# Designing a minibinder against an Rrf2 family regulator

The target was an Rrf2 family transcriptional regulator from a Deltaproteobacteria bacterium, and the sequence used may represent one domain of the protein.

Target sequence: MAIMQVSRKIDYALRAVIHLANEETSDRACSVAEIAARERVPRQFLEKIVRELIHKGLVRSRRGPHGGYVLARPADQVTFRDVIEAVEGPISLNVCVGEHPDCFLLGACGMNRVWREGQRRVMDLFENTTIADVRQPPMPADAAPTPLLNTASAAPSNSRL

The starting binder, 68 residues long: GMSPRDARRLERFMKRLLDELDDEDALALAEMMEVFEELVATSGSSSAFRSFFRRFRRFLRYLRRKAQ

The predicted pose of the binder on its target:
């Protein structure tokens, strides 16, 4: 697995969480089979991912005849960082910026400064991007009925900033 | 094809194996499981099953070498 490349596990986890976020307003629970088919993820691998997302409190199961899985928190309170770290743990661009640095040049290495700054910028972006920011509503967003009321009046909620 | 009993037995084995693997190997196995499930569902040809088993045996050999 490449250190500086988003794994397929991260990609698939994000697809699953975004899928559930798209169903948030309908309050419809989704099965793993449905998500896997729609998002083109191997079903057995998605089951593994969903178990991890549940363990980390990002997804919860719902019982009953309309059961399945839903987001455990509102989509505007789930960040890219939350999802990525839930399935892969802390991200680092190089061993020298990880939890256990393995480089004897740490305080004297100019390259470490570049890695730390890159790490900071990437993690800042992921922390400030929510699942709500990237989801695509099924229909109403493309057919916005009134420009004046589309976002400002329909979203009296807290600003993400 | 493959008998329903043998297919169920192999599917159970693959599921148990998947729970033991790291993420890259688990994904590879899950992809093979999708192929197998489709072959069973559509009564795939003998050659398609032979191709699957060749791939699956190669994968198991890789796992044995990795575990050493």

The site on the target was mostly helical. It combined the basic residues R8, K9, R43 and K48 with aromatic Y12 and F45, polar Q44, acidic E88, and the loop residues V41 and P42.

All structures and outcomes described here were computed rather than measured, with the effect of each change inferred from the predicted interface. Each round altered the running best, initially the starting binder, and was compared with it.

## Round 1: L21D and E31M

Predicted affinity decreased when L21D and E31M were made together. Binder E31, in helix 2, had formed a salt bridge with target R8, whereas the uncharged methionine only grazed target P42. In a binder loop, L21 had brushed target K48, and aspartate found no lasting partner. The lost salt bridge seemed the likelier cause, although the two changes were not separated. Neither was kept.

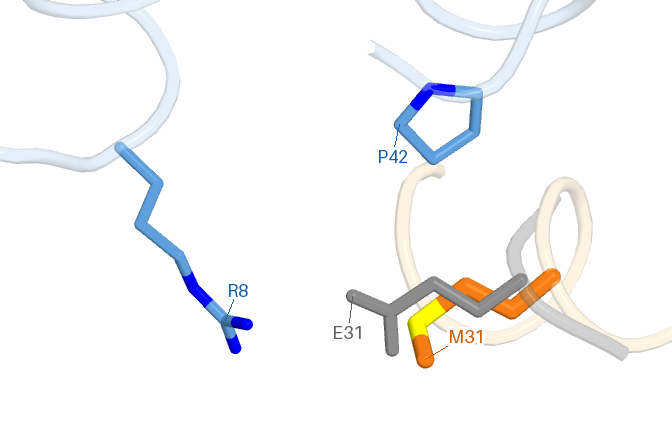
Binder E31M near target R8 and P42, with the old side chain in gray, the new one in orange and target residues in blue. Here and below, any dashes link polar atoms that lie close in one sampled model; only those that persist from model to model count as bonds in the text.

## Round 2: E24V and M33S

The pair E24V and M33S, both in helix 2, was expected to reduce affinity greatly. Binder M33 had rested against target Q44, which the shorter serine scarcely reached. Binder position 24 had no steady contact before or after. Besides the lost packing, both new residues favor helices less than those they replaced, which may have added to the cost. The starting binder remained the running best.

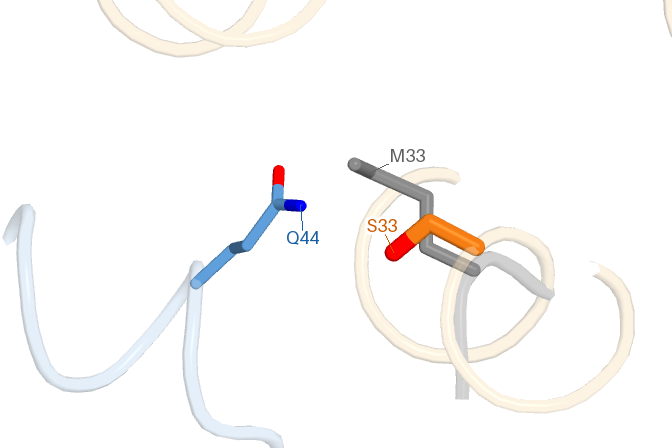
Binder M33S beside target Q44.

## Round 3: E24Y and E37Y

Introducing E24Y and E37Y was predicted to be harmless, with no clear gain. In helix 2, binder E37 gave up a salt bridge with target R43, while the tyrosine lay against target R43 and Q44 and hydrogen-bonded to Q44. One set of interactions plausibly compensated for the other. Binder position 24 still had no regular partner, and the pair was not retained.

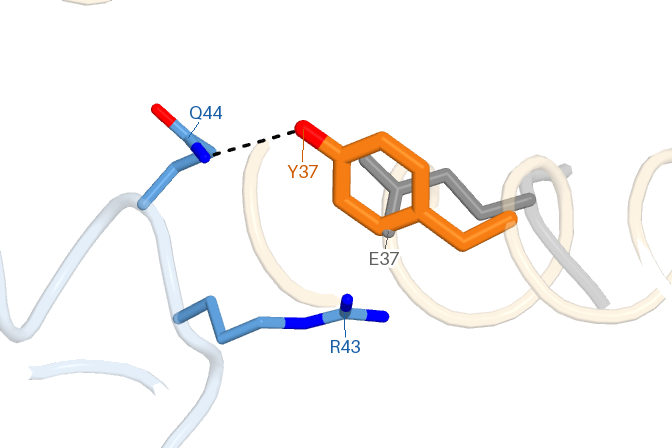
Binder E37Y with target R43 and Q44.

## Round 4: E34D

The single change E34D left predicted affinity about the same. Binder E34, in helix 2, had packed against target P42 and hydrogen-bonded to the backbone of target R43. Aspartate, shorter by one methylene group, kept the packing but lost the bond, suggesting that the bond contributed little in this setting. The change was not adopted.

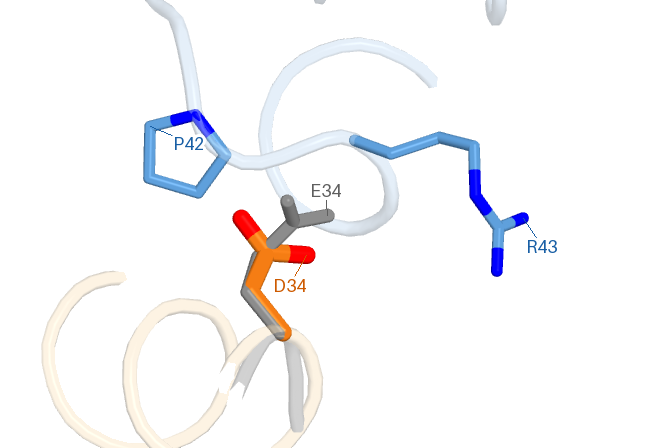
Binder E34D near target P42 and R43, with the old binder laid onto the new pose.

## Round 5: L18F and A28D

With L18F and A28D, predicted affinity increased. In helix 1, binder L18 had reached only target Q44, but the larger aromatic ring also met target F45 and K48. In helix 2, binder A28 had lacked a steady contact, and aspartate formed a salt bridge with target R8.

Elsewhere, binder E24 gained a salt bridge with target R8, and binder D23 settled against target F45. The bridge from binder D19 to target R51 disappeared, as did the packing of binder A26 against target K48 and binder A30 against target F45. Broader packing and better charge pairing could both have helped, so neither change earned sole credit. Both entered the running best.

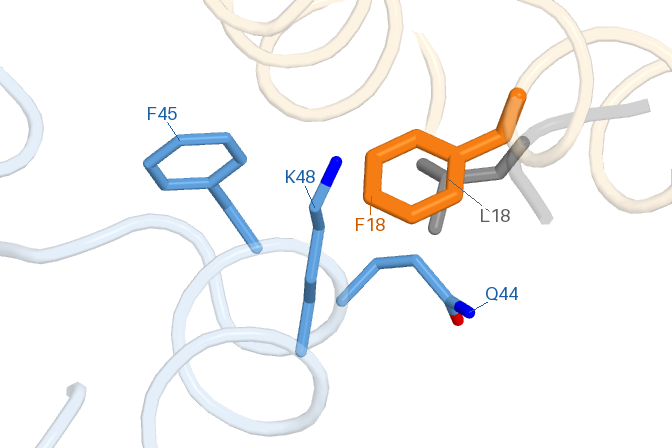
Binder L18F with target Q44, F45 and K48.

## Round 6: E31K

The charge reversal E31K was expected to hurt. The lysine lay against target P42, but it put a positive charge beside target R8, where glutamate had made a salt bridge. Binder E24 and D28 lost their bridges to that arginine too. One like charge thus appeared to unsettle a whole acidic cluster, and the binder kept E31.

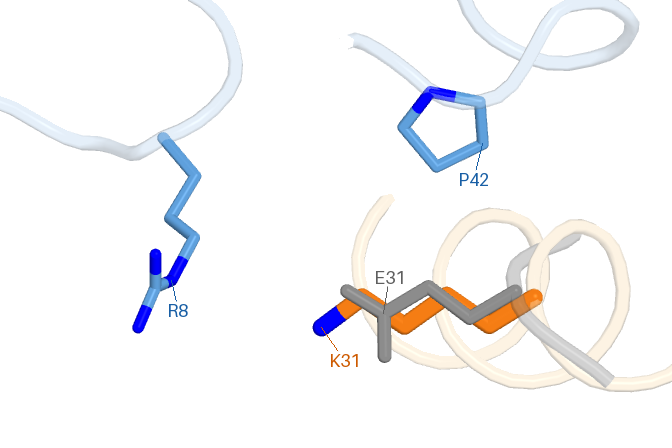
Binder E31K near target R8 and P42.

## Round 7: M2F

M2F made no appreciable difference to predicted affinity. The position lay in a loop at the binder's amino terminus, where neither side chain held a contact with the target. An aromatic ring presumably had nothing to offer there, and the running best stayed as it was.

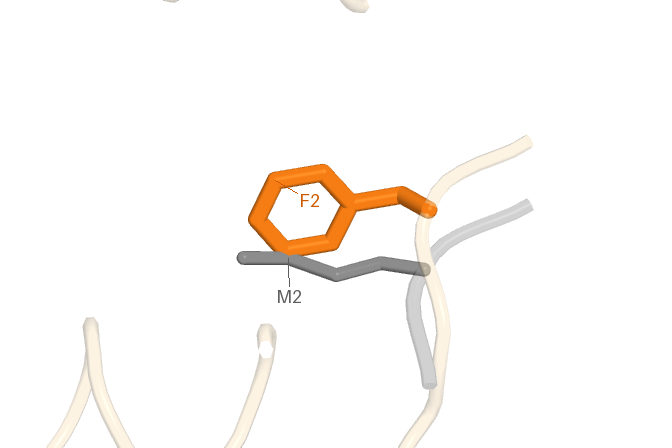
Binder M2F, with no target residue close enough to be drawn.

## Round 8: L27Y and E34W

Predicted affinity decreased sharply with L27Y and E34W. Binder L27, in helix 2, had nestled among target R8, Y12, P42 and F45. Tyrosine kept these neighbors and added a hydrogen bond to target Y12. At binder position 34, tryptophan lay against target R40, V41 and P42, but gave up the backbone hydrogen bond and the salt bridge that glutamate now made with target R43.

Although binder A30 regained target F45, binder D23 and A26 lost it, and binder D28 lost its bridge to target R8. The bulkier residues may have shifted helix 2, gaining local contacts at their neighbors' expense. Both were discarded.

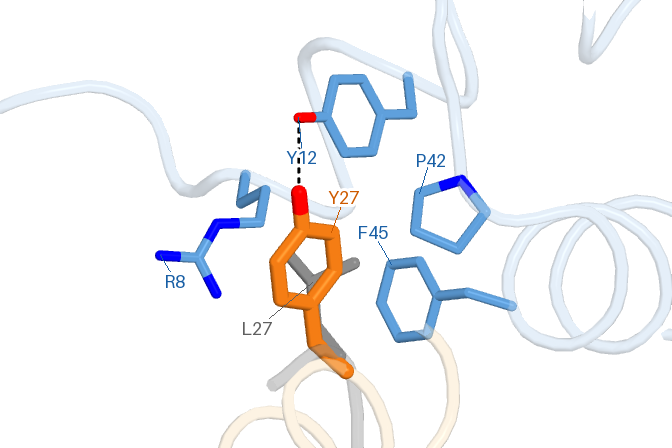
Binder L27Y among target R8, Y12, P42 and F45.

## Round 9: E24S and A30V

E24S combined with A30V was predicted to be very harmful. Binder E24 had held target R8 through a salt bridge and a backbone hydrogen bond, while binder A30 had lightly touched target P42, Q44 and F45. The variant could not be placed reliably, so its contacts were unknown. Lost charge or crowding by the branched valine were possible explanations. Neither change was carried forward.

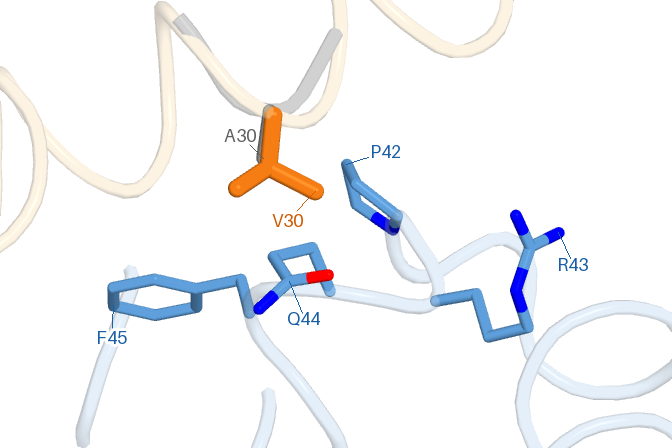
Binder A30V near target P42, R43, Q44 and F45, with the variant laid onto the earlier design's pose.

## Round 10: E34D

Made again, now in a binder carrying F18 and D28, E34D was expected to enhance affinity. Aspartate lost the salt bridge with target R43 but preserved the hydrogen bond to its backbone and the packing against target P42. Binder A30 also came to rest on target F45.

The shorter side chain may have let helix 2 sit more snugly. In round 4, the same change had lost the backbone bond and brought no gain, so its value evidently depended on the surrounding sequence. D34 joined the running best.

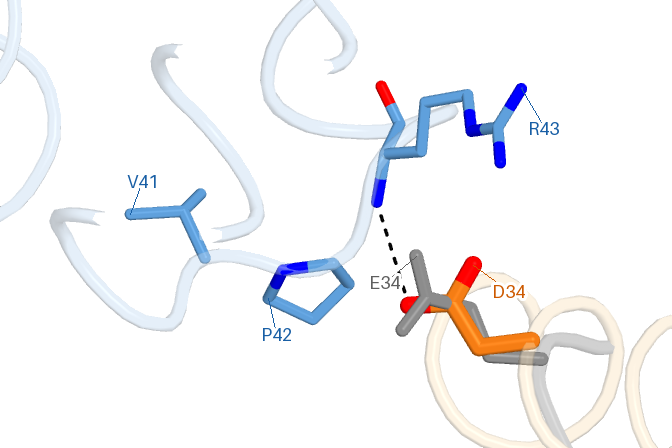
Binder E34D with target V41, P42 and R43.

## Round 11: S43G

Predicted affinity was essentially unchanged by S43G. This binder loop position made no persistent contact with the target as either serine or glycine, and any added flexibility seemed to matter little. Serine was retained.

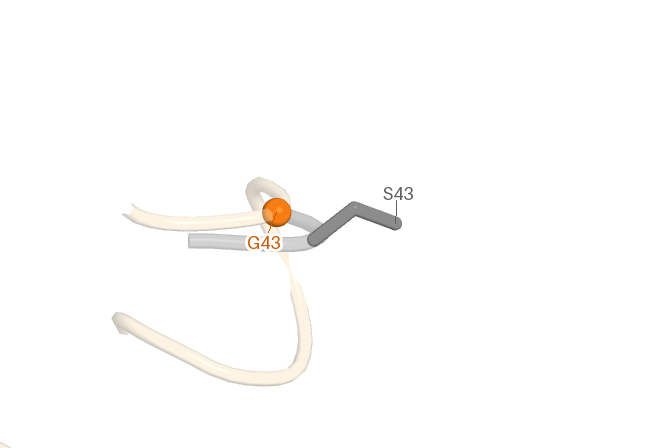
Binder S43G, with no target residue near enough to be shown.

## Round 12: D23I

D23I was expected to reduce affinity severely. In helix 2, binder D23 had formed salt bridges with target K9 and K48 and packed against target K9 and F45, although acidic target E52 and E88 lay nearby. No dependable arrangement of the complex emerged with isoleucine. Because the change was made alone, it marked this position as important, probably because pairing with the lysines outweighed repulsion from the acids. D23 stayed.

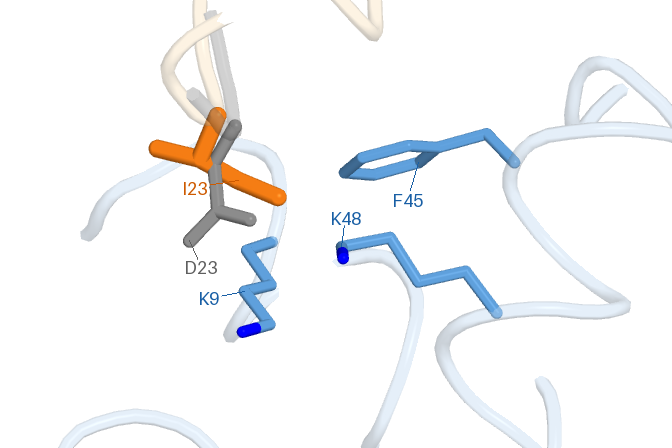
Binder D23I with target K9, F45 and K48.

## Round 13: L27I

Exchanging one isomer for another, L27I was predicted to be helpful. Isoleucine remained against target R8, Y12 and F45 but left target P42. Binder E24 gained a backbone hydrogen bond to target R8, while binder A30 lost its packing with target F45. The contacts did not fully explain the gain, though branching closer to the backbone may have suited the shape of this patch. I27 became part of the running best.

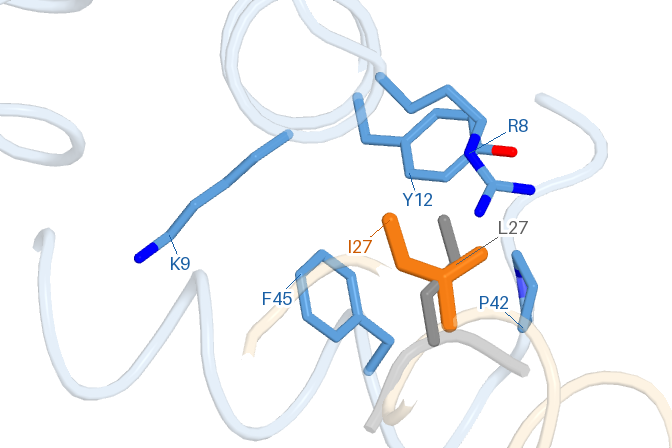
Binder L27I among target R8, K9, Y12, P42 and F45.

## Round 14: D23N and A26V

A large decrease in predicted affinity followed D23N and A26V. The variant's position on the target was too uncertain to assign contacts. Asparagine resembles aspartate in size but lacks the charge that had paired with target K9 and K48, so the outcome agreed with round 12. However, valine might also have crowded target F45, against which binder A26 had fitted. The pair was dropped.

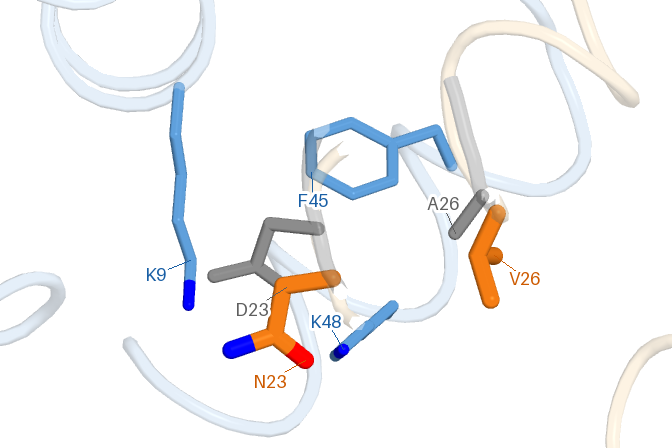
Binder D23N and A26V near target K9, F45 and K48, with the variant laid onto the earlier design's pose.

## Round 15: E24Y and E31V

Together, E24Y and E31V were expected to hurt greatly. Both glutamates had formed salt bridges with target R8, and the variant yielded no trustworthy placement. E24Y had been tolerated in round 3, but at that stage binder position 24 had no steady partner and E31 was intact. Removing both acids probably undermined the cluster around the arginine, though their separate shares were unknown. The running best was unchanged.

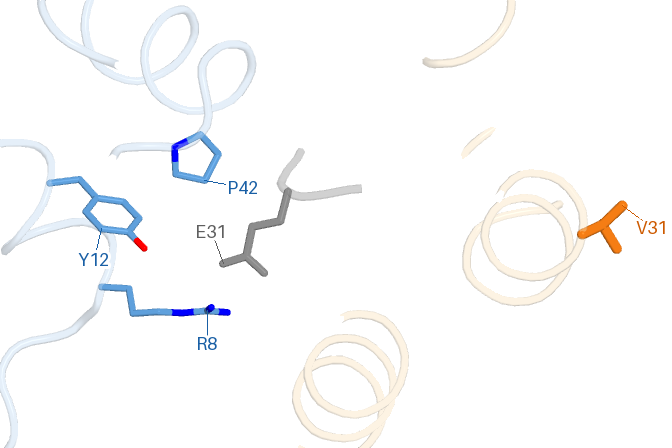
Binder E31V near target R8, Y12 and P42, with the variant laid onto the earlier design's pose.

## Round 16: F18L and A26Y

The combination of F18L and A26Y was predicted to be harmful. Leucine at binder position 18 again reached only target Q44, while tyrosine at position 26 extended from target F45, alanine's partner, to target Q44 and K48. An aromatic ring therefore still met the same residues, but from the other helix. Its geometry may have been poorer, although contacts alone could not settle this. Neither change was kept.

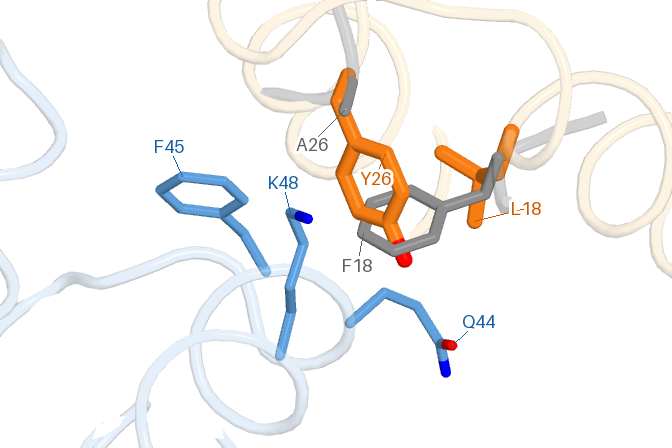
Binder A26Y and F18L with target Q44, F45 and K48.

## The final design

The overall best came from round 13 and carried L18F, L27I, A28D and E34D. Its predicted affinity was far higher than that of the starting binder, and its interface was modelled with confidence.

Final sequence: GMSPRDARRLERFMKRLFDELDDEDAIDLAEMMDVFEELVATSGSSSAFRSFFRRFRRFLRYLRRKAQ

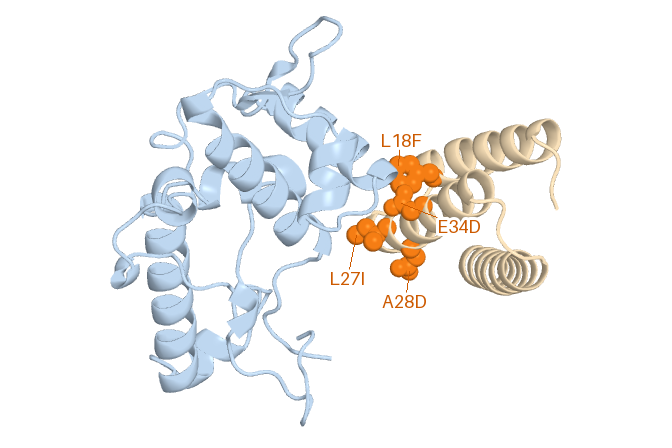
The whole final complex, with the target in pale blue, the binder in pale orange and side chains that differ from the start as orange spheres.

## What this target wants from a binder

The predictions favored an acidic helix 2 with compact nonpolar residues at its center. Binder D23 paired with target K9 and K48, while binder E24, D28 and E31 gathered around target R8. At binder position 34, aspartate hydrogen-bonded to the backbone of target R43 and was preferred to glutamate once F18 and D28 were present.

For packing, the predictions favored isoleucine over leucine at binder position 27, against target R8, Y12 and F45. The best design also placed aromatic F18 across target Q44, F45 and K48, long M33 against target Q44, and small A26 and A30 against target F45 and P42, respectively. The evidence at binder positions 18, 24, 26, 28, 30 and 33 came only from paired changes and was less certain.

The predictions argued against removing the charge at binder position 23, neutralizing or reversing it at 31, and, more tentatively, shortening 33 or adding bulk at 26, 27, 30 or 34. The changes at binder loop positions 2 and 43, away from the target, offered no predicted benefit.